# Substitutions in a nanobody against a CoA-binding protein

We start with this 125-residue nanobody: DVQLVESGGGLVQPGGSLRLSCAASGRSFEFDNMGWFRQAPGKEREFVVAIDFIGRTKDAVSLEGRFTISRDNAKNTVYLQINSLRPEDTAVYYCASVPPGDHSFPTDPDDFDYWGQGTLVTVSS

Its target is a CoA-binding protein, or possibly one domain of it, from a Leptospiraceae bacterium: MENVVLEKLKKKDLKIFLIGATNDKTKYGNTIYRDLKSKNIEVYGINPKATTIENDKAYHTIHEPNVKPDILNFVVPPKIGIEIIRDAINSGFDNFWLQPGAESEEIISLLEANKKNYLAHSCVMVQTR

Here is the predicted structure of the unmutated complex.
Amino acid sequence: MENVVLEKLKKKDLKIFLIGATNDKTKYGNTIYRDLKSKNIEVYGINPKATTIENDKAYHTIHEPNVKPDILNFVVPPKIGIEIIRDAINSGFDNFWLQPGAESEEIISLLEANKKNYLAHSCVMVQTR
Amino acid sequence: DVQLVESGGGLVQPGGSLRLSCAASGRSFEFDNMGWFRQAPGKEREFVVAIDFIGRTKDAVSLEGRFTISRDNAKNTVYLQINSLRPEDTAVYYCASVPPGDHSFPTDPDDFDYWGQGTLVTVSS
């Protein structure tokens, strides 16, 4: 039995919103962004304080890109991520990927209560090898 | 209960090599950032090397690349290879871990949650 979010990796024109993308090379949000770009995956960097990430256009919110993502991938601390997740749920986003360290019992309970698809304890860099 | 256990320490001649192991138990450490620290008598613990969960490594520049960390997640184990040993490398060597945050390479001892009891390495003079 395959996880619904994991199965999205098989899509031809996969679009990922990376929440927590950053220019700070000491953070996983930078590492993941560069990794996905090197694999020719269409990634949109979401960061409230950045207009560019690795010289690409970046977006301040999940609402700014004029495309529908297949996956929202979270690489922020749970206390930050949960507010963005509430917004995403209320806005009809359905597929949530929680990077290691981005999950919490509260976030998982919230996603389950709203019948959203999610994947936790898994790294998108590993799964896209 | 979470436990880290170092092994492989001992007496070694200058110029020799030694491989230390750190066996983790109590849960999977697959996603933890792991590090090696050392403490010589009368000194503070100092950073030696670290490895993040995706396999990237960082070492203390002063150690000139003589210390290499690796991990084997299937065995829940981290290793330290020490080459070209010198008398000043004599210390108790500690394995440490911390679950992932948004940063990949904590190097301050205060940033690590779990510690082993240490293994003594003595380099004869």

All structures and outcomes here are computed predictions, not measurements. Numbering runs sequentially along each chain rather than by an antibody scheme, and residues are the nanobody's unless marked as the target's.

All three binding loops meet at target Y28, a helix residue. In CDR1, N33 hydrogen-bonds to it, while F31 rests on target P100 and H121. In CDR2, D52 and F53 lie against it, with I54 on target M125. CDR3 follows target T26 to Y28, held by backbone hydrogen bonds from D102 and S104. This design is our first reference.

1. What is the likely effect of F53Y, where the CDR2 phenylalanine lies against target Y28, P100 and C123? A predicted gain in binding, so this mutant becomes the reference. Tyrosine keeps the same partners, while binder P100 now reaches target G101 and H103 reaches target T26. The hydroxyl has no evident partner, so the benefit may come from a small shift in seating.

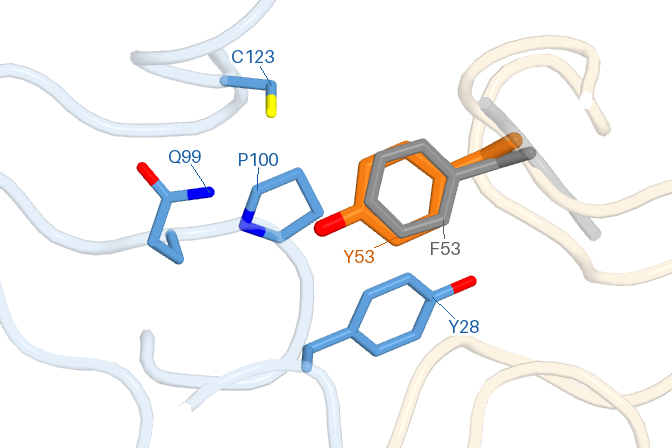
F53Y beside target Y28, Q99, P100 and C123, with the old side chain gray, the new one orange and target residues blue. Only one of the repeated predictions is pictured each time, with dashes for its possible hydrogen bonds; the text counts only contacts that most of the models share.

2. In CDR3, D102 forms a salt bridge with target K27, S104 touches target T26 and Y28, and P106 has no lasting contact. Will D102E+S104M+P106L engage the target more strongly? Yes, the prediction is stronger binding, and we keep all three. The backbone bonds and salt bridge survive, E102 extends to target P77, and M104 spreads across target T26, Y28 and T31. L106 stays unengaged. Longer side chains plausibly cover more surface, though no single substitution can claim the credit.

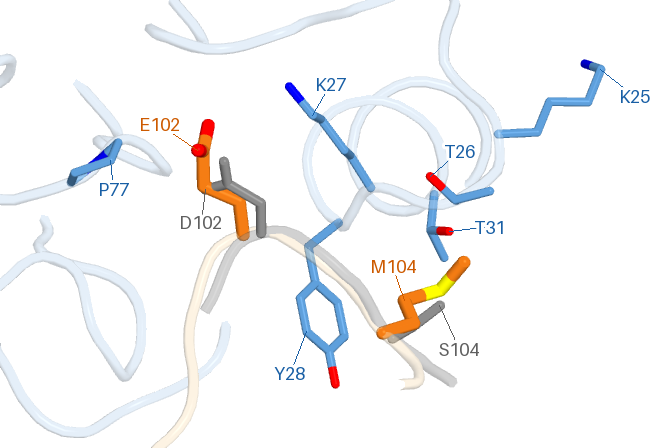
S104M and D102E among target K25, T26, K27, Y28, T31 and P77.

3. F31 sits on target P100 and H121, and H103 on target T26 and K27. Is F31L+H103E a worse binder than the reference? No, it is predicted to be better, and both substitutions stay. Leucine keeps the ring's partners. E103 hydrogen-bonds to target T26 and still touches target K27, which may outweigh its closeness to negatively charged target D24 and binder P100's lost contact with target G101.

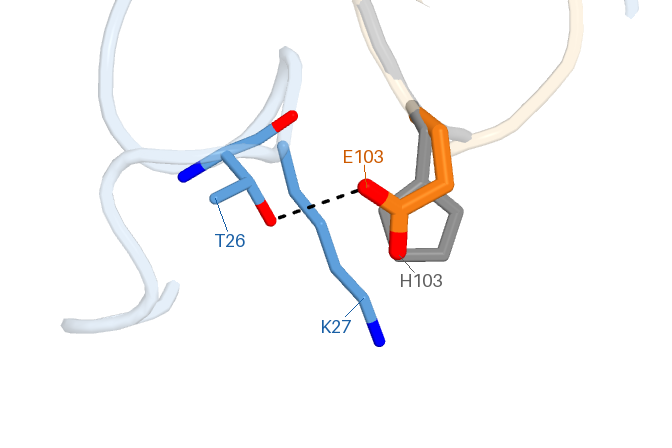
H103E next to target T26 and K27.

4. What does E102Q do to affinity, given that the glutamate touches target P77 and bonds through its backbone to target Y28? Predicted affinity hardly moves, so the reference stands. Glutamine keeps both contacts, touches target V76 and hydrogen-bonds to the backbone of target G101, while N33 loses its bond to target Y28. A negative charge seems dispensable here.

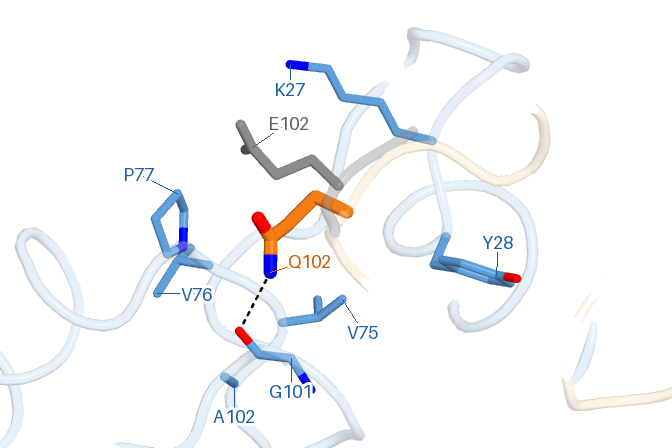
E102Q with target K27, Y28, V76, P77 and G101 nearby.

5. Take that glutamate again, along with M104, which covers target T26, K27, Y28 and T31. What should we expect from E102W+M104D? A large predicted loss in binding, so neither is kept. Tryptophan contacts target V76, P77, G101 and A102, and aspartate hydrogen-bonds to target Y28 and T31. New contacts need not mean improvement: partly burying a charge where methionine lay may be costly, or the tryptophan may be too bulky.

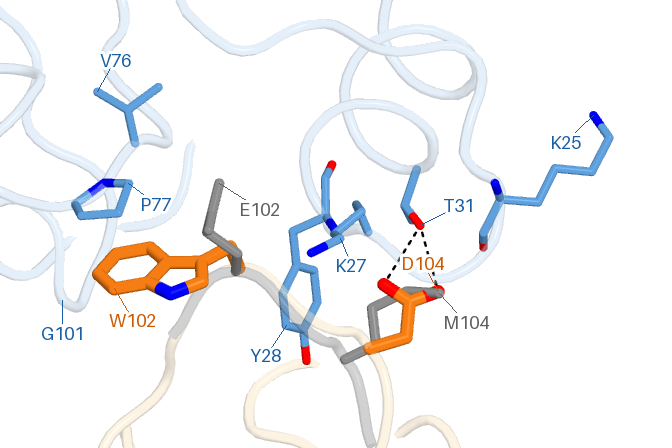
E102W and M104D amid target K27, Y28, T31, V76, P77 and G101.

6. L31 leans on target P100 and H121, I54 on target C123 and M125, and E102 on target P77. Will L31N+I54T+E102D tighten the hold? No, modelled binding weakens, and we keep the reference. N31 only grazes its partners, T54 trades its packing for a backbone hydrogen bond to target R129, and D102 forms a salt bridge with target K27. The polar gains probably fail to repay the lost hydrophobic contact.

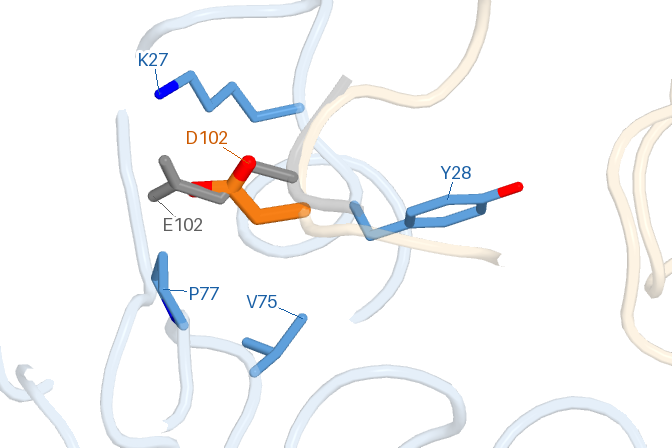
E102D beside target K27, Y28, V75 and P77.

7. Binder G101, in CDR3, merely brushes target Y28. Does G101R bind worse than the reference? No, it is computed to be equivalent, and glycine stays. Arginine scarcely reaches the target either. Elsewhere, E102 gains contact with target K27, while N33 and E103 lose hydrogen bonds. The long side chain apparently finds little to hold.

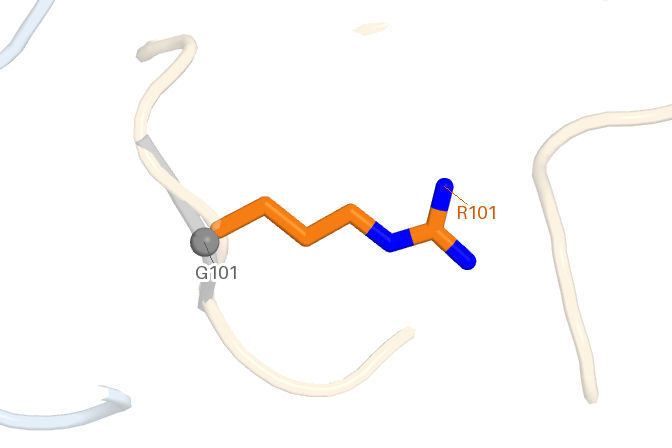
G101R, with no target residue close enough to draw.

8. N33 and D52 both hydrogen-bond to target Y28, and Y53 lies against target Y28, P100 and C123. What does N33V+D52W+Y53L do to affinity? It sharply reduces predicted affinity, and the mutant is dropped. The complex cannot be modelled reliably, so there are no new contacts to read. Changing so much around target Y28 may dismantle its pocket, but we cannot assign individual blame.

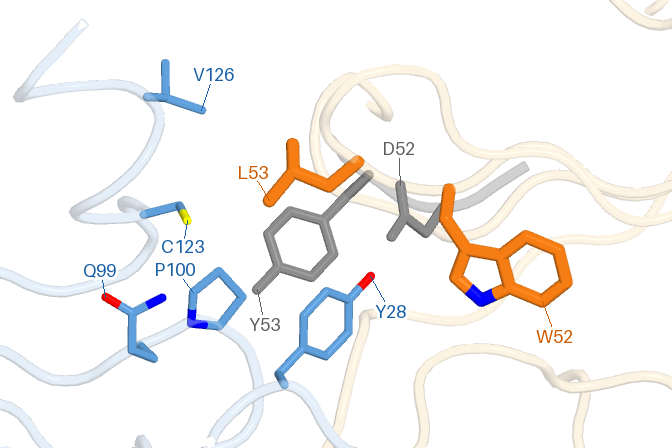
Y53L and D52W with target Y28, Q99, P100, C123 and V126.

9. Consider L31 on target P100 and H121, I54 on target C123 and M125, and M104 across target T26 to Y28 and T31. What is the likely effect of L31P+I54Y+M104F? Binding is expected to fall steeply, leaving the reference unchanged. No trustworthy arrangement emerges. Proline might distort CDR1, or the rigid rings might not fit where aliphatic chains did.

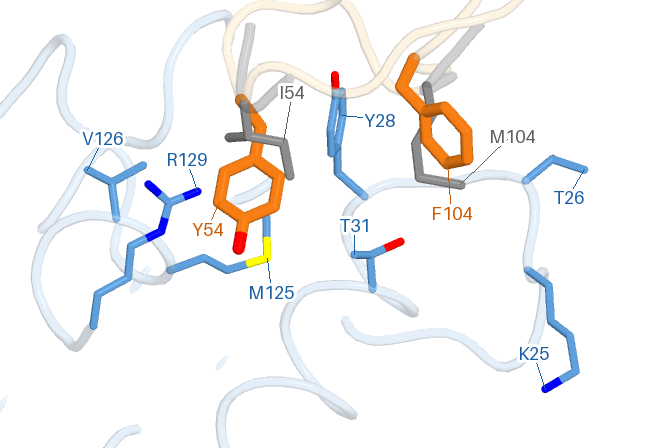
M104F and I54Y near target T26, Y28, T31, M125, V126 and R129.

10. Will N33T, replacing the CDR1 asparagine that hydrogen-bonds to target Y28, strengthen the interaction? Yes, it is predicted to, and this becomes the reference. Threonine makes no persistent target contact, but binder P100 regains target G101 and E102 settles against target K27. The old bond appears unnecessary, and the benefit may be indirect, through the positioning of CDR3.

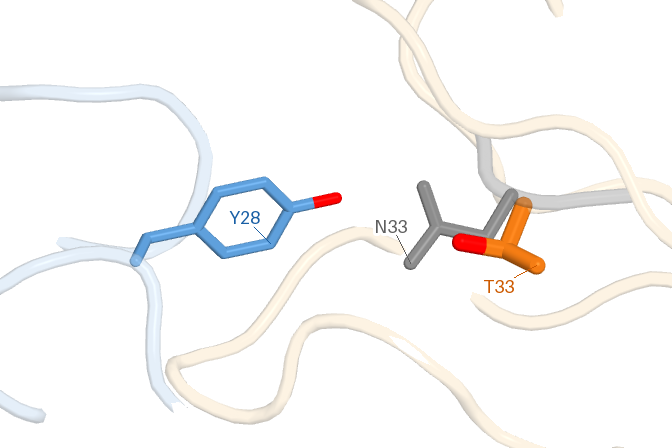
N33T and target Y28.

11. The binder's P100, in CDR3, rests on the target's own P100 and G101. Is P100D worse at binding? Yes, far worse in the prediction, so proline stays. The mutant has no dependable placement on the target. Aspartate probably both loosens the loop and brings a charge against a surface with nothing to balance it.

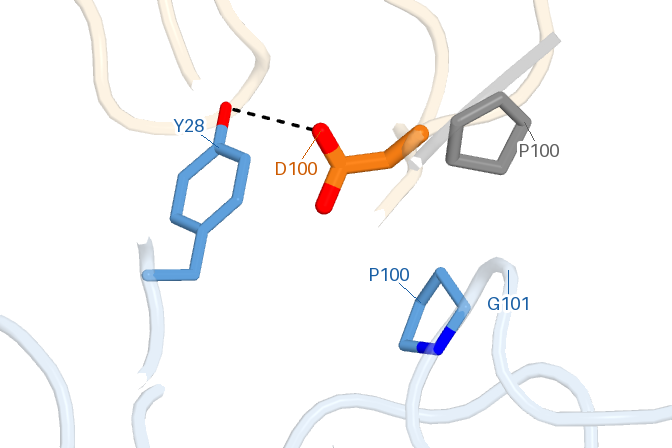
Binder P100D with target Y28, P100 and G101.

12. By now R56, in CDR2, only skims target T31. What does R56Q do to affinity? It raises computed affinity, and we carry it forward. Glutamine makes just glancing contact with target Y28 and T31, so contacts do not explain the gain. One possibility is relief of repulsion, since R56 lay near target R34 in the starting design.

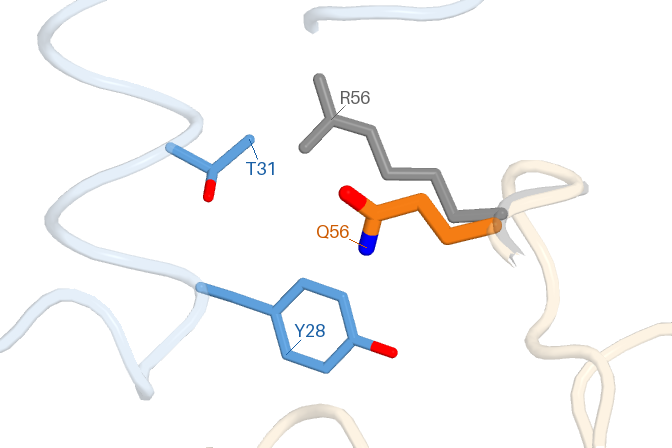
R56Q near target Y28 and T31.

13. What is the likely effect of L31F, restoring the original ring where leucine meets target P100 and H121? No real change in predicted binding, so leucine remains. Phenylalanine takes the same partners, although I54 loses target C123 and E102 loses target K27. Either hydrophobic residue seems to serve, hinting that H103E mattered more in the third mutant.

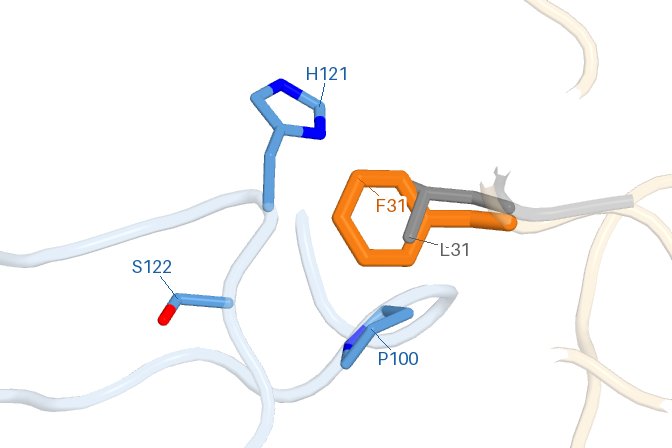
L31F beside target P100, H121 and S122.

14. Y53 spans target Y28, P100 and C123. Will Y53Q let the nanobody bind more strongly? No, it is predicted to bind much less strongly, and tyrosine is retained. Glutamine hydrogen-bonds to target Y28 but gives up the ring's packing, and L31 slips off target P100. Since phenylalanine also made those contacts, the aromatic surface is probably what this site needs most.

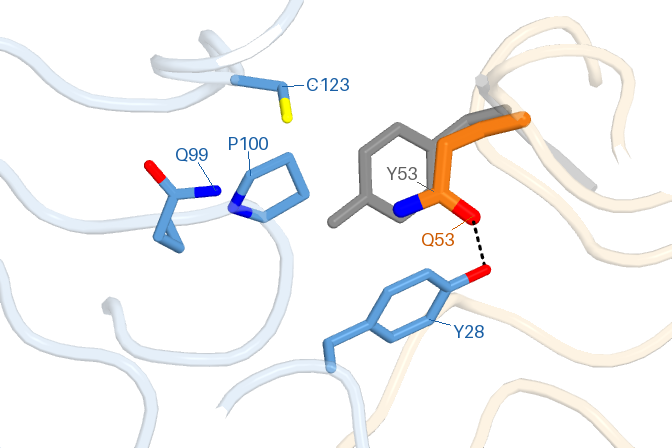
Y53Q among target Y28, Q99, P100 and C123.

15. I54 nestles against target C123 and M125. Is I54W a poorer binder than the reference? Yes, by a wide predicted margin, so isoleucine stays. Tryptophan keeps target M125, reaches target T31 and makes a backbone hydrogen bond to target R129, but leaves target C123. The contacts alone hardly explain so large a drop, though the ring may be too big to sit where isoleucine does.

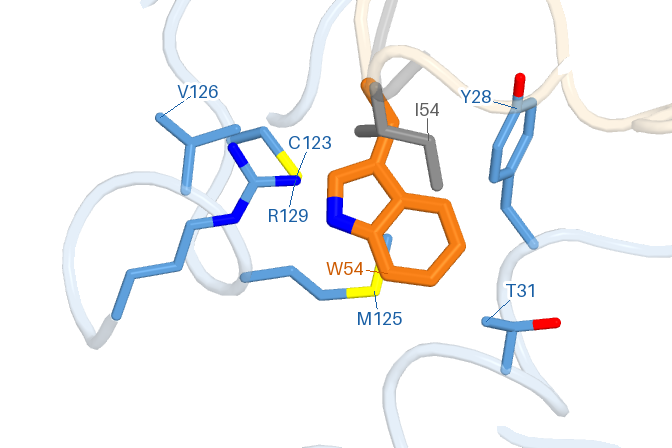
I54W with target Y28, T31, C123, M125, V126 and R129.

The best design is the twelfth mutant, carrying F31L+N33T+F53Y+R56Q+D102E+H103E+S104M+P106L. Its interface is modelled with confidence, and it is predicted to bind far better than the start.

Its sequence is: DVQLVESGGGLVQPGGSLRLSCAASGRSFELDTMGWFRQAPGKEREFVVAIDYIGQTKDAVSLEGRFTISRDNAKNTVYLQINSLRPEDTAVYYCASVPPGEEMFLTDPDDFDYWGQGTLVTVSS

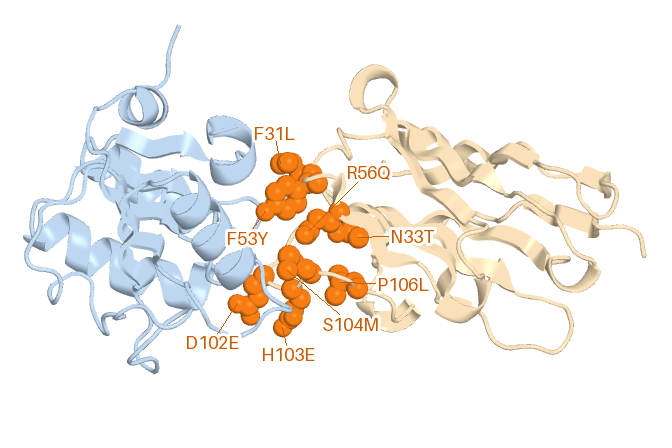
The final complex, with the target pale blue, the binder pale orange and side chains that differ from the start as orange spheres.

So what does this target want? The predictions favor an aromatic ring at binder position 53, preferably tyrosine, against target Y28, P100 and C123, with D52 hydrogen-bonding to target Y28. Around it they favor fitted hydrophobic residues: isoleucine at 54, proline at 100, and leucine or phenylalanine at 31. Along target T26 to Y28, they favor a CDR3 held by backbone hydrogen bonds, with glutamate or glutamine at 102. Glutamate at 103 and methionine at 104 belong to the best design too, though neither is tested alone. At the margins, threonine at 33 and neutral glutamine at 56 are preferred.

The predictions argue against losing the ring at 53, putting tryptophan at 54, or putting aspartate at 100. Less certainly, because those substitutions come in groups, they also discourage small polar residues at 31 and 54, aspartate or phenylalanine at 104, and tryptophan at 52 or 102. On this surface, an added hydrogen bond does not appear to make up for lost hydrophobic packing.